Biochemist: The target is the ribosomal protein S18 acetylase RimI-like enzyme from Enterobacterales.

Target sequence: MFYMAEIKDVDTIAEIVRETITSVYPKYYPDGVVEFFLNYHSADSIRDAVDAGGVYILTVQGKAVATGSIKDNEICRLFVLPLFQGKGLGSYMMDKLETLVFGYSKEIRLDASLPACGMYLKRGYKPVSFESVLTTYDHRLCYLILKKQKITGPATNETGSEIYCGTRPKTKSRQF

Starting minibinder sequence: MSKRRRRKPGEEISDEDFQELIELQQEYNRATGDDSAKLAKIKRLLREIFPDDMAGLPDDELEE

The predicted pose of the binder on its target:
């Protein structure tokens, strides 16, 4: 079941996000970047997003297993619990979120984290810039800004392998 | 990259190209200071993989 989150869901979303980051991101990122992501996706940040609307949850057999968010024409904070990855749930989430955004925008934007970048590229997202941010221990977060244009025919649906949010710091400049 | 075929529009990125991009970014993530050689290598790879999308990316003037 795919539905919009409410305040009562904030702790569940935070758990999905934190478990996925701590389990997966160290394979791709040094410690300073992992810490940056954990702070960026704090429970307070998630609550603010839920209050603003546009945060979604996916349940499978009554268990919340994935989350994803929309802000204007941006898709962000897309996470699937590690035990549920590799089952097409991230691709299903993206199908739902893209349909919502394309209902009012001709373009979707996202910041692609390394774990999720392959899935976005296979879905037809195209890179428009390469960005970096200094984090703790002078480690660098590097990411692509990707965009996808609304098309007249259906986009190819692909099974995602592992789904992680492409993110940028909410408390920093919007030049990401 | 001497063996790389230019990717056609709409063609999926190969697993080998994607893995190379990931590895270069991970090396740059751990670099201290301004590692312009690694950054230039990443930008060059991006232009080779996505020639129509990244053609305007400046080599030596990108600061983040």
């Amino acid at each position: 079941m795919f539905y919009m989150a409410e305040i009562k869901d904030v702790d569940t979303i935070a758990e999905i996000v934190r478990e996925t980051i701590t389990s997966v991101y160290p394979k791709y990122y040094p410690d300073g970047v992992v810490e940056f992501f954990l702070n960026y996706h704090s429970a307070d940040s998630i609550r603010d997003a839920v209050d603003a609307g546009g945060v979604y949850i996916l349940t499978v057999q009554g268990k919340a297993v994935a989350t994803g968010s929309i802000k204007d024409n941006e898709i962000c904070r897309l996470f699937v619990l590690p035990l549920f990855q590799g089952k097409g749930l991230g691709s299903y989430m993206m199908d739902k979120l893209e349909t919502l955004v394309f209902g009012y925008s001709k373009e979707i934007r996202l910041d692609a984290s390394l774990p999720a970048c392959g899935m976005y590229l296979k879905r037809g997202y195209k890179p428009v810039s390469f960005e970096s941010v200094l984090t703790t221990y002078d480690h660098r977060l590097c990411y692509l800004i990707l965009k996808k244009q609304k098309i007249t025919g259906p986009a190819t649906n692909e099974t995602g392998s592992e789904i992680y949010c492409g993110t940028r710091p909410k408390t920093k400049s919007r030049q990401f | 990259m001497s063996k790389r075929r230019r990717r056609k529009p709409g063609e999926e990125i190969s697993d080998e190209d994607f893995q190379e991009l990931i590895e270069l970014q991970q090396e740059y993530n751990r670099a201290t200071g301004d590692d312009s050689a690694k950054l230039a290598k990443i930008k060059r790879l991006l232009r080779e993989i996505f020639p129509d999308d990244m053609a305007g990316l400046p080599d030596d003037e990108l600061e983040e």

Structural biologist: All the structures and binding effects here come from computer prediction, not from laboratory measurement.

Biochemist: What does L to I at binder position 62 do? That loop leucine has no steady contact with the target.

Structural biologist: It is predicted to leave the complex's stability essentially unchanged. Isoleucine finds no lasting partner either, so the starting sequence remains the working design.

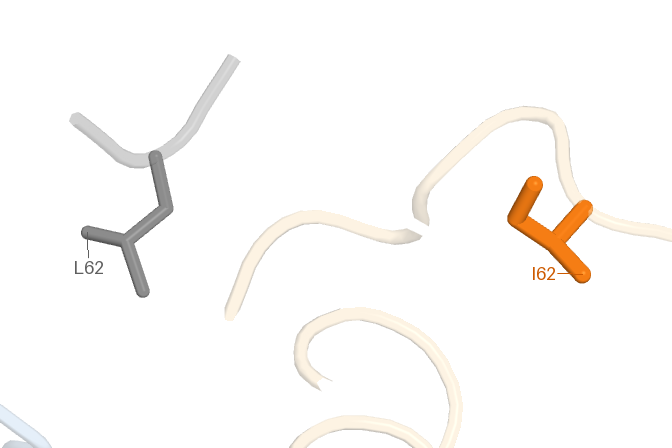
L to I at position 62, with no target residue near enough to draw; close-ups show old side chains in gray, new ones in orange and target residues in blue. Throughout, dashed lines are the polar contacts of just the one model drawn; the text follows the consensus of the predictions, so the two can differ.

Biochemist: In the binder's first helix, L21 grazes target L144, while Q25 rests against target L114 and F130. What about L to A at position 21 with Q to R at position 25?

Structural biologist: The pair is predicted to destabilize the complex greatly, leaving no reliable bound arrangement. Alanine removes nonpolar surface and arginine brings charge to a hydrophobic patch, so either could be responsible.

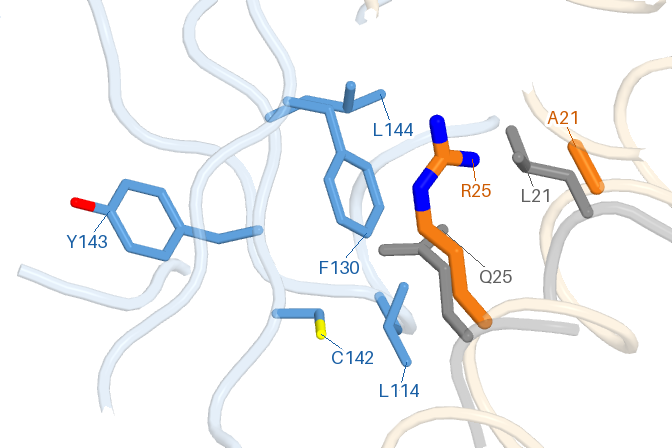
L to A at position 21 and Q to R at position 25, with target L114, F130 and L144.

Biochemist: And R to F at position 30 with L to K at position 39? Binder R30 leans on target P30, and L39, in the second helix, on target F130.

Structural biologist: Strong stabilization of the complex is predicted, and this becomes the working design. Binder F30 packs against target P30 and H139, while K39 still touches F130, though binder D53 leaves target P127. Aromatic rings suit proline and histidine surfaces, and lysine's hydrocarbon stem can lie on a ring with its charge exposed. Both may contribute.

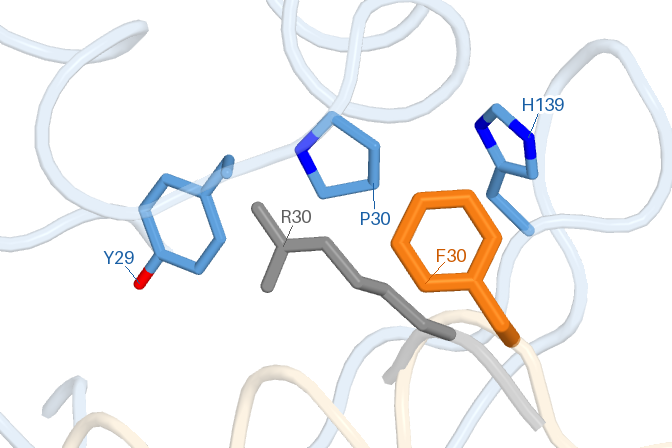
R to F at position 30, with target Y29, P30 and H139.

Biochemist: Binder K39 and L46 both touch target F130, and L46 also meets L144. What happens with K to E at position 39 and L to M at position 46?

Structural biologist: This variant is predicted to destabilize the complex sharply. Those contacts persist and methionine adds target P127, but the binder shifts. Glutamate's charge may sit poorly beside the ring, or methionine may fit less snugly.

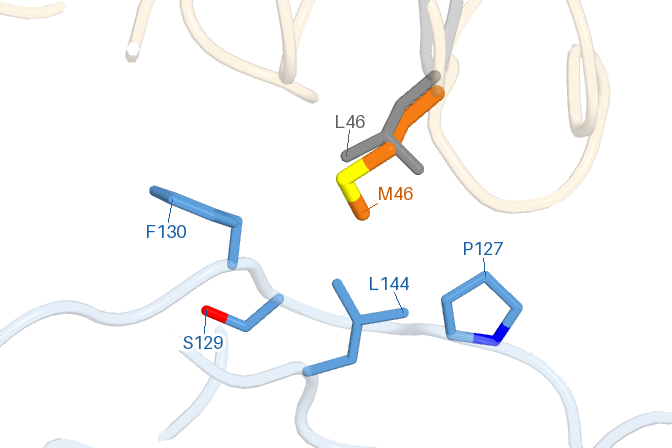
L to M at position 46, with the old binder overlaid on the new pose near target P127, F130 and L144.

Biochemist: In the first helix, binder F18 contacts target Y28 and P115. The binder's own Y28 hydrogen-bonds to target S132 and packs against R140 and C142. Suppose we take F to E at position 18 and Y to E at position 28?

Structural biologist: The prediction is severe destabilization, with no trustworthy placement of the binder. Broad packing surfaces give way to carboxylates, which are costly to bury, though I can't apportion the loss.

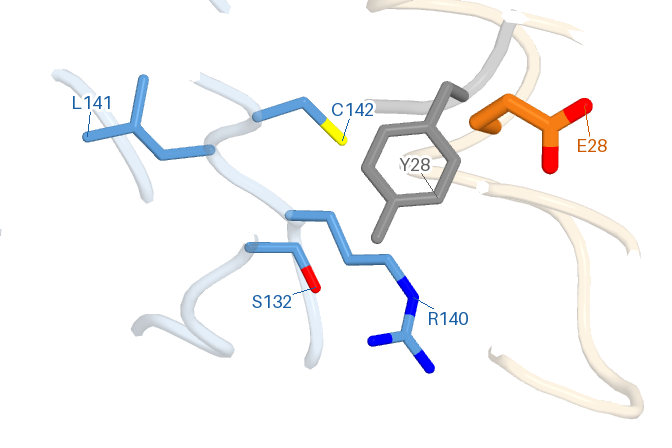
Y to E at position 28, with target S132, R140 and C142.

Biochemist: Binder Q25 now hydrogen-bonds to the backbone of target Y28 and touches Y29 and L114, while K39 lies on target F130. How about Q to L at position 25 and K to L at position 39?

Structural biologist: Together they are predicted to destabilize the complex. L25 meets target L114, F130 and C142 but cannot make that hydrogen bond. L39 keeps F130, while binder Y28 loses packing on target S132, and binder K43 leaves F130. The missing bond is a plausible cause, but undoing the lysine could matter too.

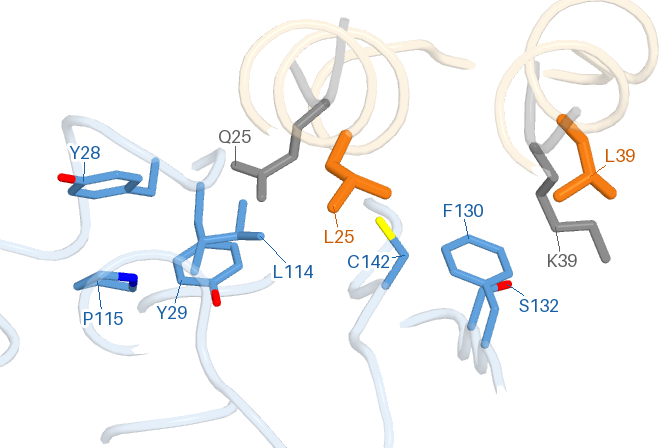
Q to L at position 25 and K to L at position 39, with target Y28, L114 and F130.

Biochemist: What of K to V at position 43 and L to Y at position 46? Both original residues contact target F130, with L46 also against L144.

Structural biologist: They are predicted to destabilize the complex heavily, and no dependable pose emerges. Tyrosine may crowd the leucine's space, while valine has less reach than lysine and suits helices less well.

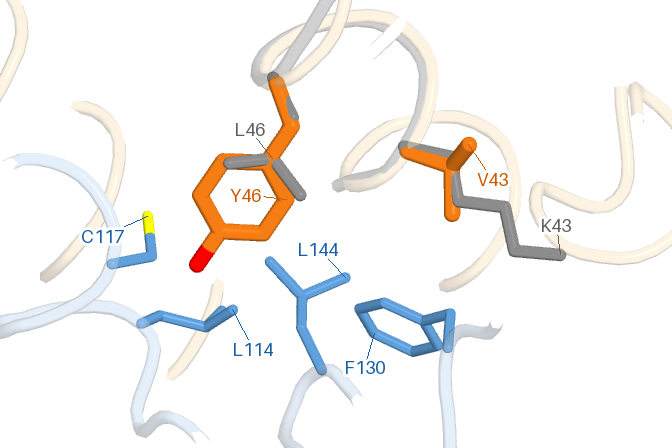
K to V at position 43 and L to Y at position 46, overlaid on the earlier pose near target F130 and L144.

Biochemist: Binder L21 now sits against target L114, and A31, in the loop after the first helix, just brushes target R140. What follows from L to Y at position 21 and A to Q at position 31?

Structural biologist: A large predicted loss of complex stability. Y21 contacts target L144 instead, and Q31 only skims D138, H139 and R140. Binder F18, I22 and D53 gain contacts with target C117, L114 and P127, respectively. Tyrosine's bulk may disturb the helix's fit, but the contacts don't settle it.

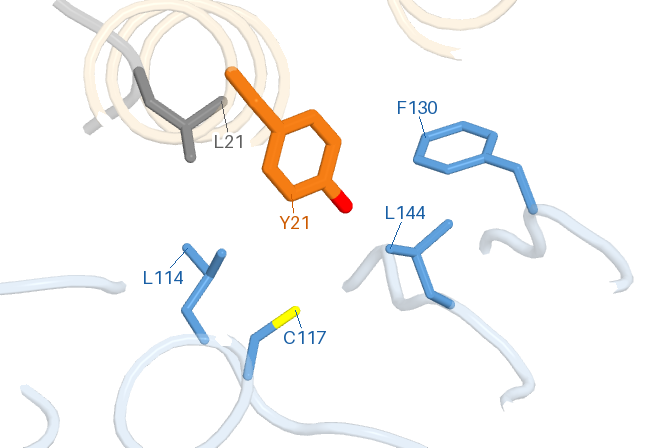
L to Y at position 21, with target L114, C117, F130 and L144.

Biochemist: And A to V at position 31 alone, starting from that same faint contact with target R140?

Structural biologist: This substitution is predicted to stabilize the complex, and it joins the working design. V31 hydrogen-bonds to R140 through its backbone. Since valine's side chain cannot form that bond, I infer that its branching helps hold the loop in a suitable shape.

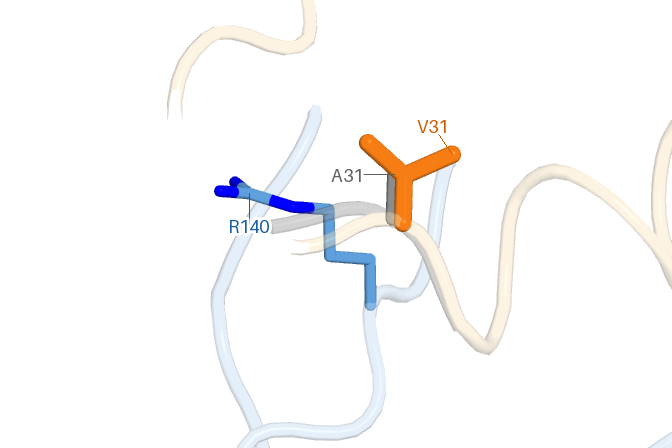
A to V at position 31, with target R140.

Biochemist: Its loop neighbor T32 also has only a glancing contact with target R140. What does T to P at position 32 give?

Structural biologist: Here the complex is predicted to be destabilized. Proline gains a backbone hydrogen bond to R140, and binder Y28 reaches target F130. However, binder Q26 loses its bond and packing with target Y28, and binder D35 stops packing on R140. Proline's rigid backbone probably costs the neighbors more than it gains.

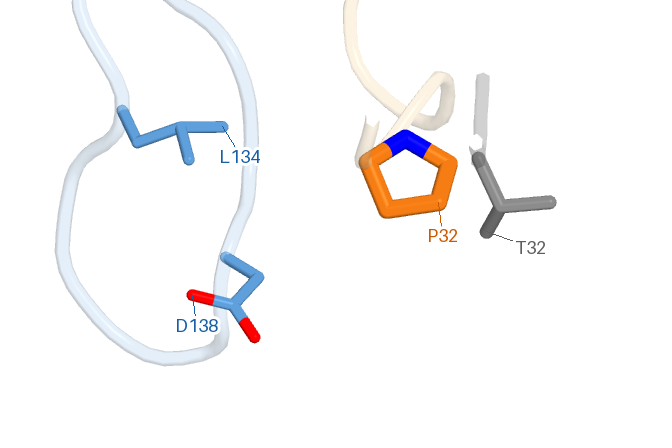
T to P at position 32, with target L134 and D138.

Biochemist: Consider E to D at position 20 with Q to M at position 25. Binder E20 has no consistent partner, whereas Q25 bonds to target Y28's backbone and touches Y29 and L114.

Structural biologist: That combination is predicted to destabilize the complex substantially. D20 remains unengaged. M25 gives up the bond and lies against target L114, F130, C142, Y143 and L144. The binder shifts, with its F18 moving from target Y28 and P115 to G118 and L121, and its E12 losing a salt bridge to target K122. That displacement looks costly.

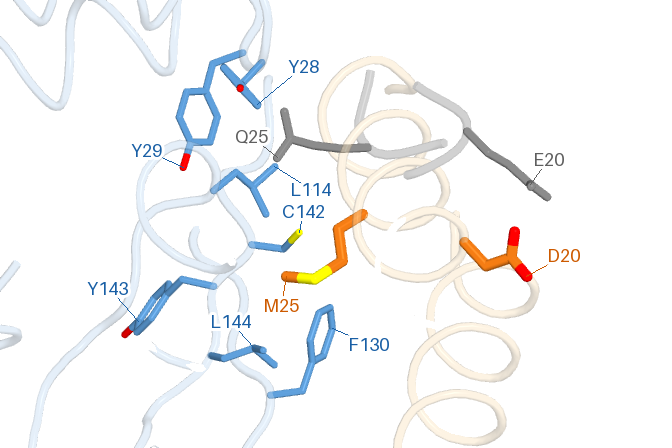
E to D at position 20 and Q to M at position 25, with target Y28, L114 and F130.

Biochemist: What about Q to M at position 25 by itself, replacing that same hydrogen-bonding glutamine?

Structural biologist: Again the predicted destabilization is large, with the same new contacts and the same shift, so methionine suffices. Glutamine's amide probably fixes the helix in place, and broader hydrophobic contact does not compensate for losing it.

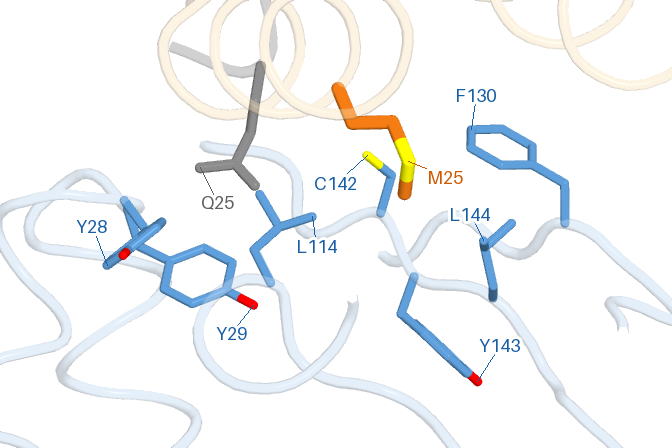
Q to M at position 25, with target Y28, L114, F130 and C142.

Biochemist: Binder Q26 bonds to the backbone of target K27 and Y28. Binder N29 packs on target P30 and bonds to R140's backbone through both main chain and side chain. How do Q to E at position 26 and N to Q at position 29 fare?

Structural biologist: They are predicted to destabilize the complex markedly. The pose changes, E26 has no steady contact, Q29 retains only P30, and binder Q25 leaves target Y29. Glutamate cannot donate hydrogen bonds as an amide does, and glutamine may be too long at 29.

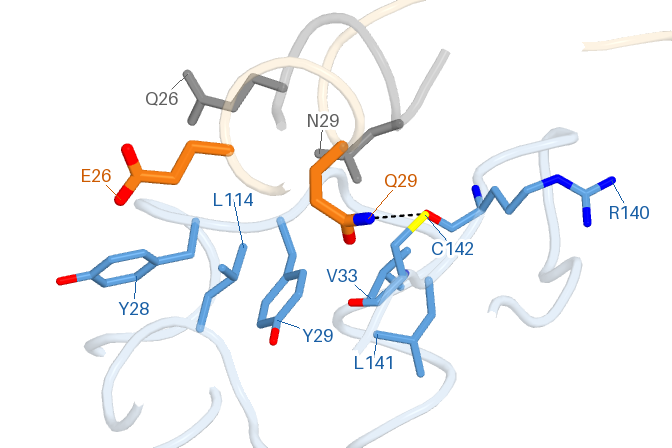
Q to E at position 26 and N to Q at position 29, with target Y28, Y29 and R140.

Biochemist: And I to L at position 13, a loop residue with no persistent target contact in the working design?

Structural biologist: It is predicted to destabilize the complex. Leucine makes no steady contact either, so the interface offers no explanation.

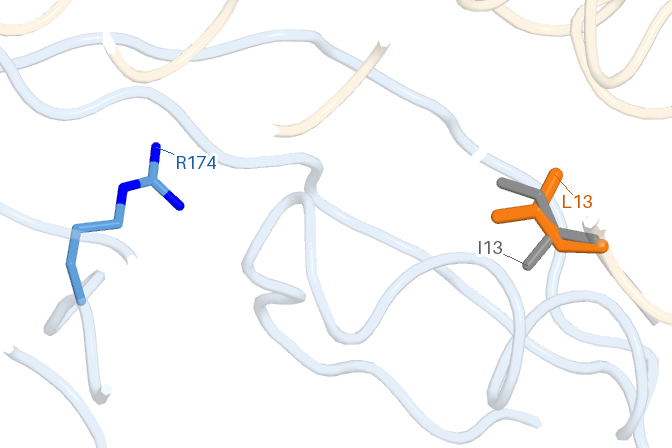
I to L at position 13, with target R174.

Biochemist: Binder N29 touches target P30 and bonds to R140, as does the backbone of loop residue G33. What comes of N to S at position 29 and G to R at position 33?

Structural biologist: Predicted stability falls, although both positions keep their contacts. Perhaps serine packs less fully, or the loop needs glycine's flexibility, or the new arginine repels target R140. The contacts can't distinguish these.

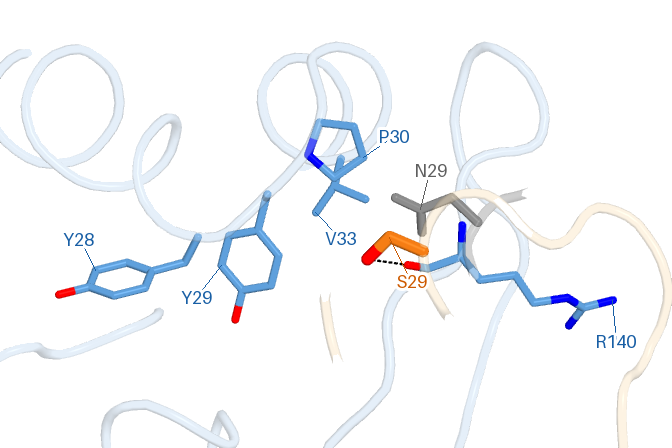
N to S at position 29, with target Y29, P30 and R140.

Biochemist: In the loop beyond the second helix, binder M54 rests on target L121 and P127. What does M to F at position 54 do?

Structural biologist: The complex is predicted to be strongly destabilized. F54 touches target P127 and V128, and the binder moves. Its F18, I22 and F50 lose target Y28, P115 and C117, respectively. A rigid ring apparently cannot settle where flexible methionine does.

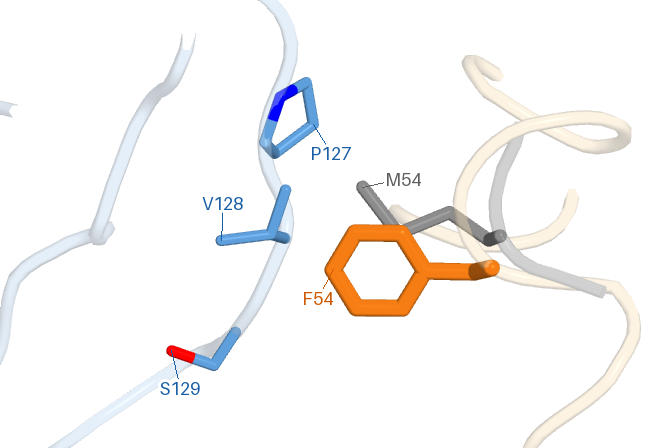
M to F at position 54, with the old binder overlaid on the new pose near target P127, V128 and S129.

Biochemist: What about F to Q at position 18 with V to E at position 31? Binder F18 packs against target Y28 and P115, and V31's backbone bonds to target R140.

Structural biologist: The pair is predicted to destabilize the complex considerably. Q18 bonds to P115's backbone, while E31 merely brushes target D138 and R140. Binder Q25 and Q26 lose their bonds to target Y28, and N29 loses its side-chain bond to R140. Q25 and N29 find other backbone partners, but these seem poor compensation for the lost packing and bonds.

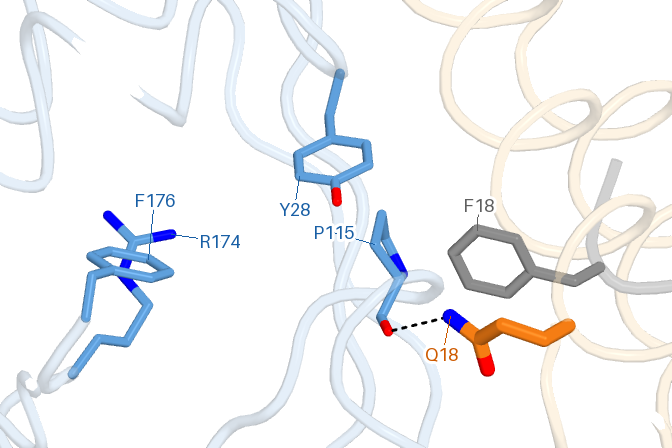
F to Q at position 18, with target Y28 and P115.

Biochemist: Which design comes out best overall?

Structural biologist: The working design carrying R to F at position 30, L to K at position 39 and A to V at position 31. It is predicted to form a far more stable complex than the starting binder, with a confidently modelled interface.

Final sequence: MSKRRRRKPGEEISDEDFQELIELQQEYNFVTGDDSAKKAKIKRLLREIFPDDMAGLPDDELEE

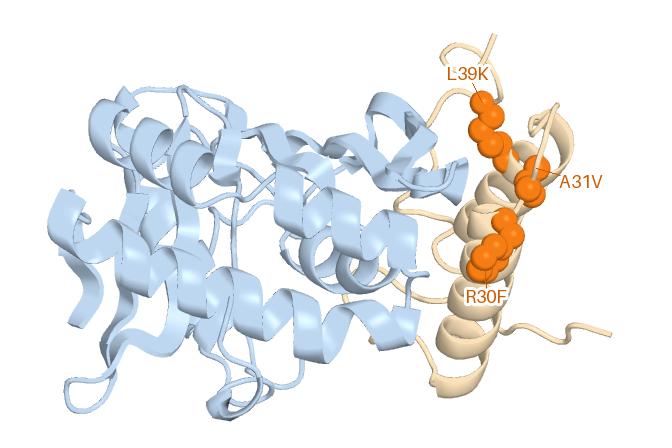
The whole final complex, with the target pale blue, the binder pale orange and the substituted side chains as orange spheres.

Biochemist: So what does this target want from a binder?

Structural biologist: The predictions favor amides at binder positions 25, 26 and 29, bonding to the target backbone at K27, Y28 and R140. They favor valine at 31 in a loop whose backbone engages R140, with D35 supplying a salt bridge. Aromatic residues at binder 18, 28 and 30 cover target P115, C142 and P30, respectively. Binder K39, I42, K43 and L46 surround target F130, while F50 and flexible M54 meet target L121. Many of these preferences rest on paired substitutions or on contacts alone, so they remain tentative.

The clearest things to avoid are methionine at 25, proline at 32 and phenylalanine at 54. More tentatively, keep acids off the packing positions and bulky rings away from 21 and 46. Above all, the predictions favor preserving the backbone hydrogen bonds over adding hydrophobic contacts that displace the binder.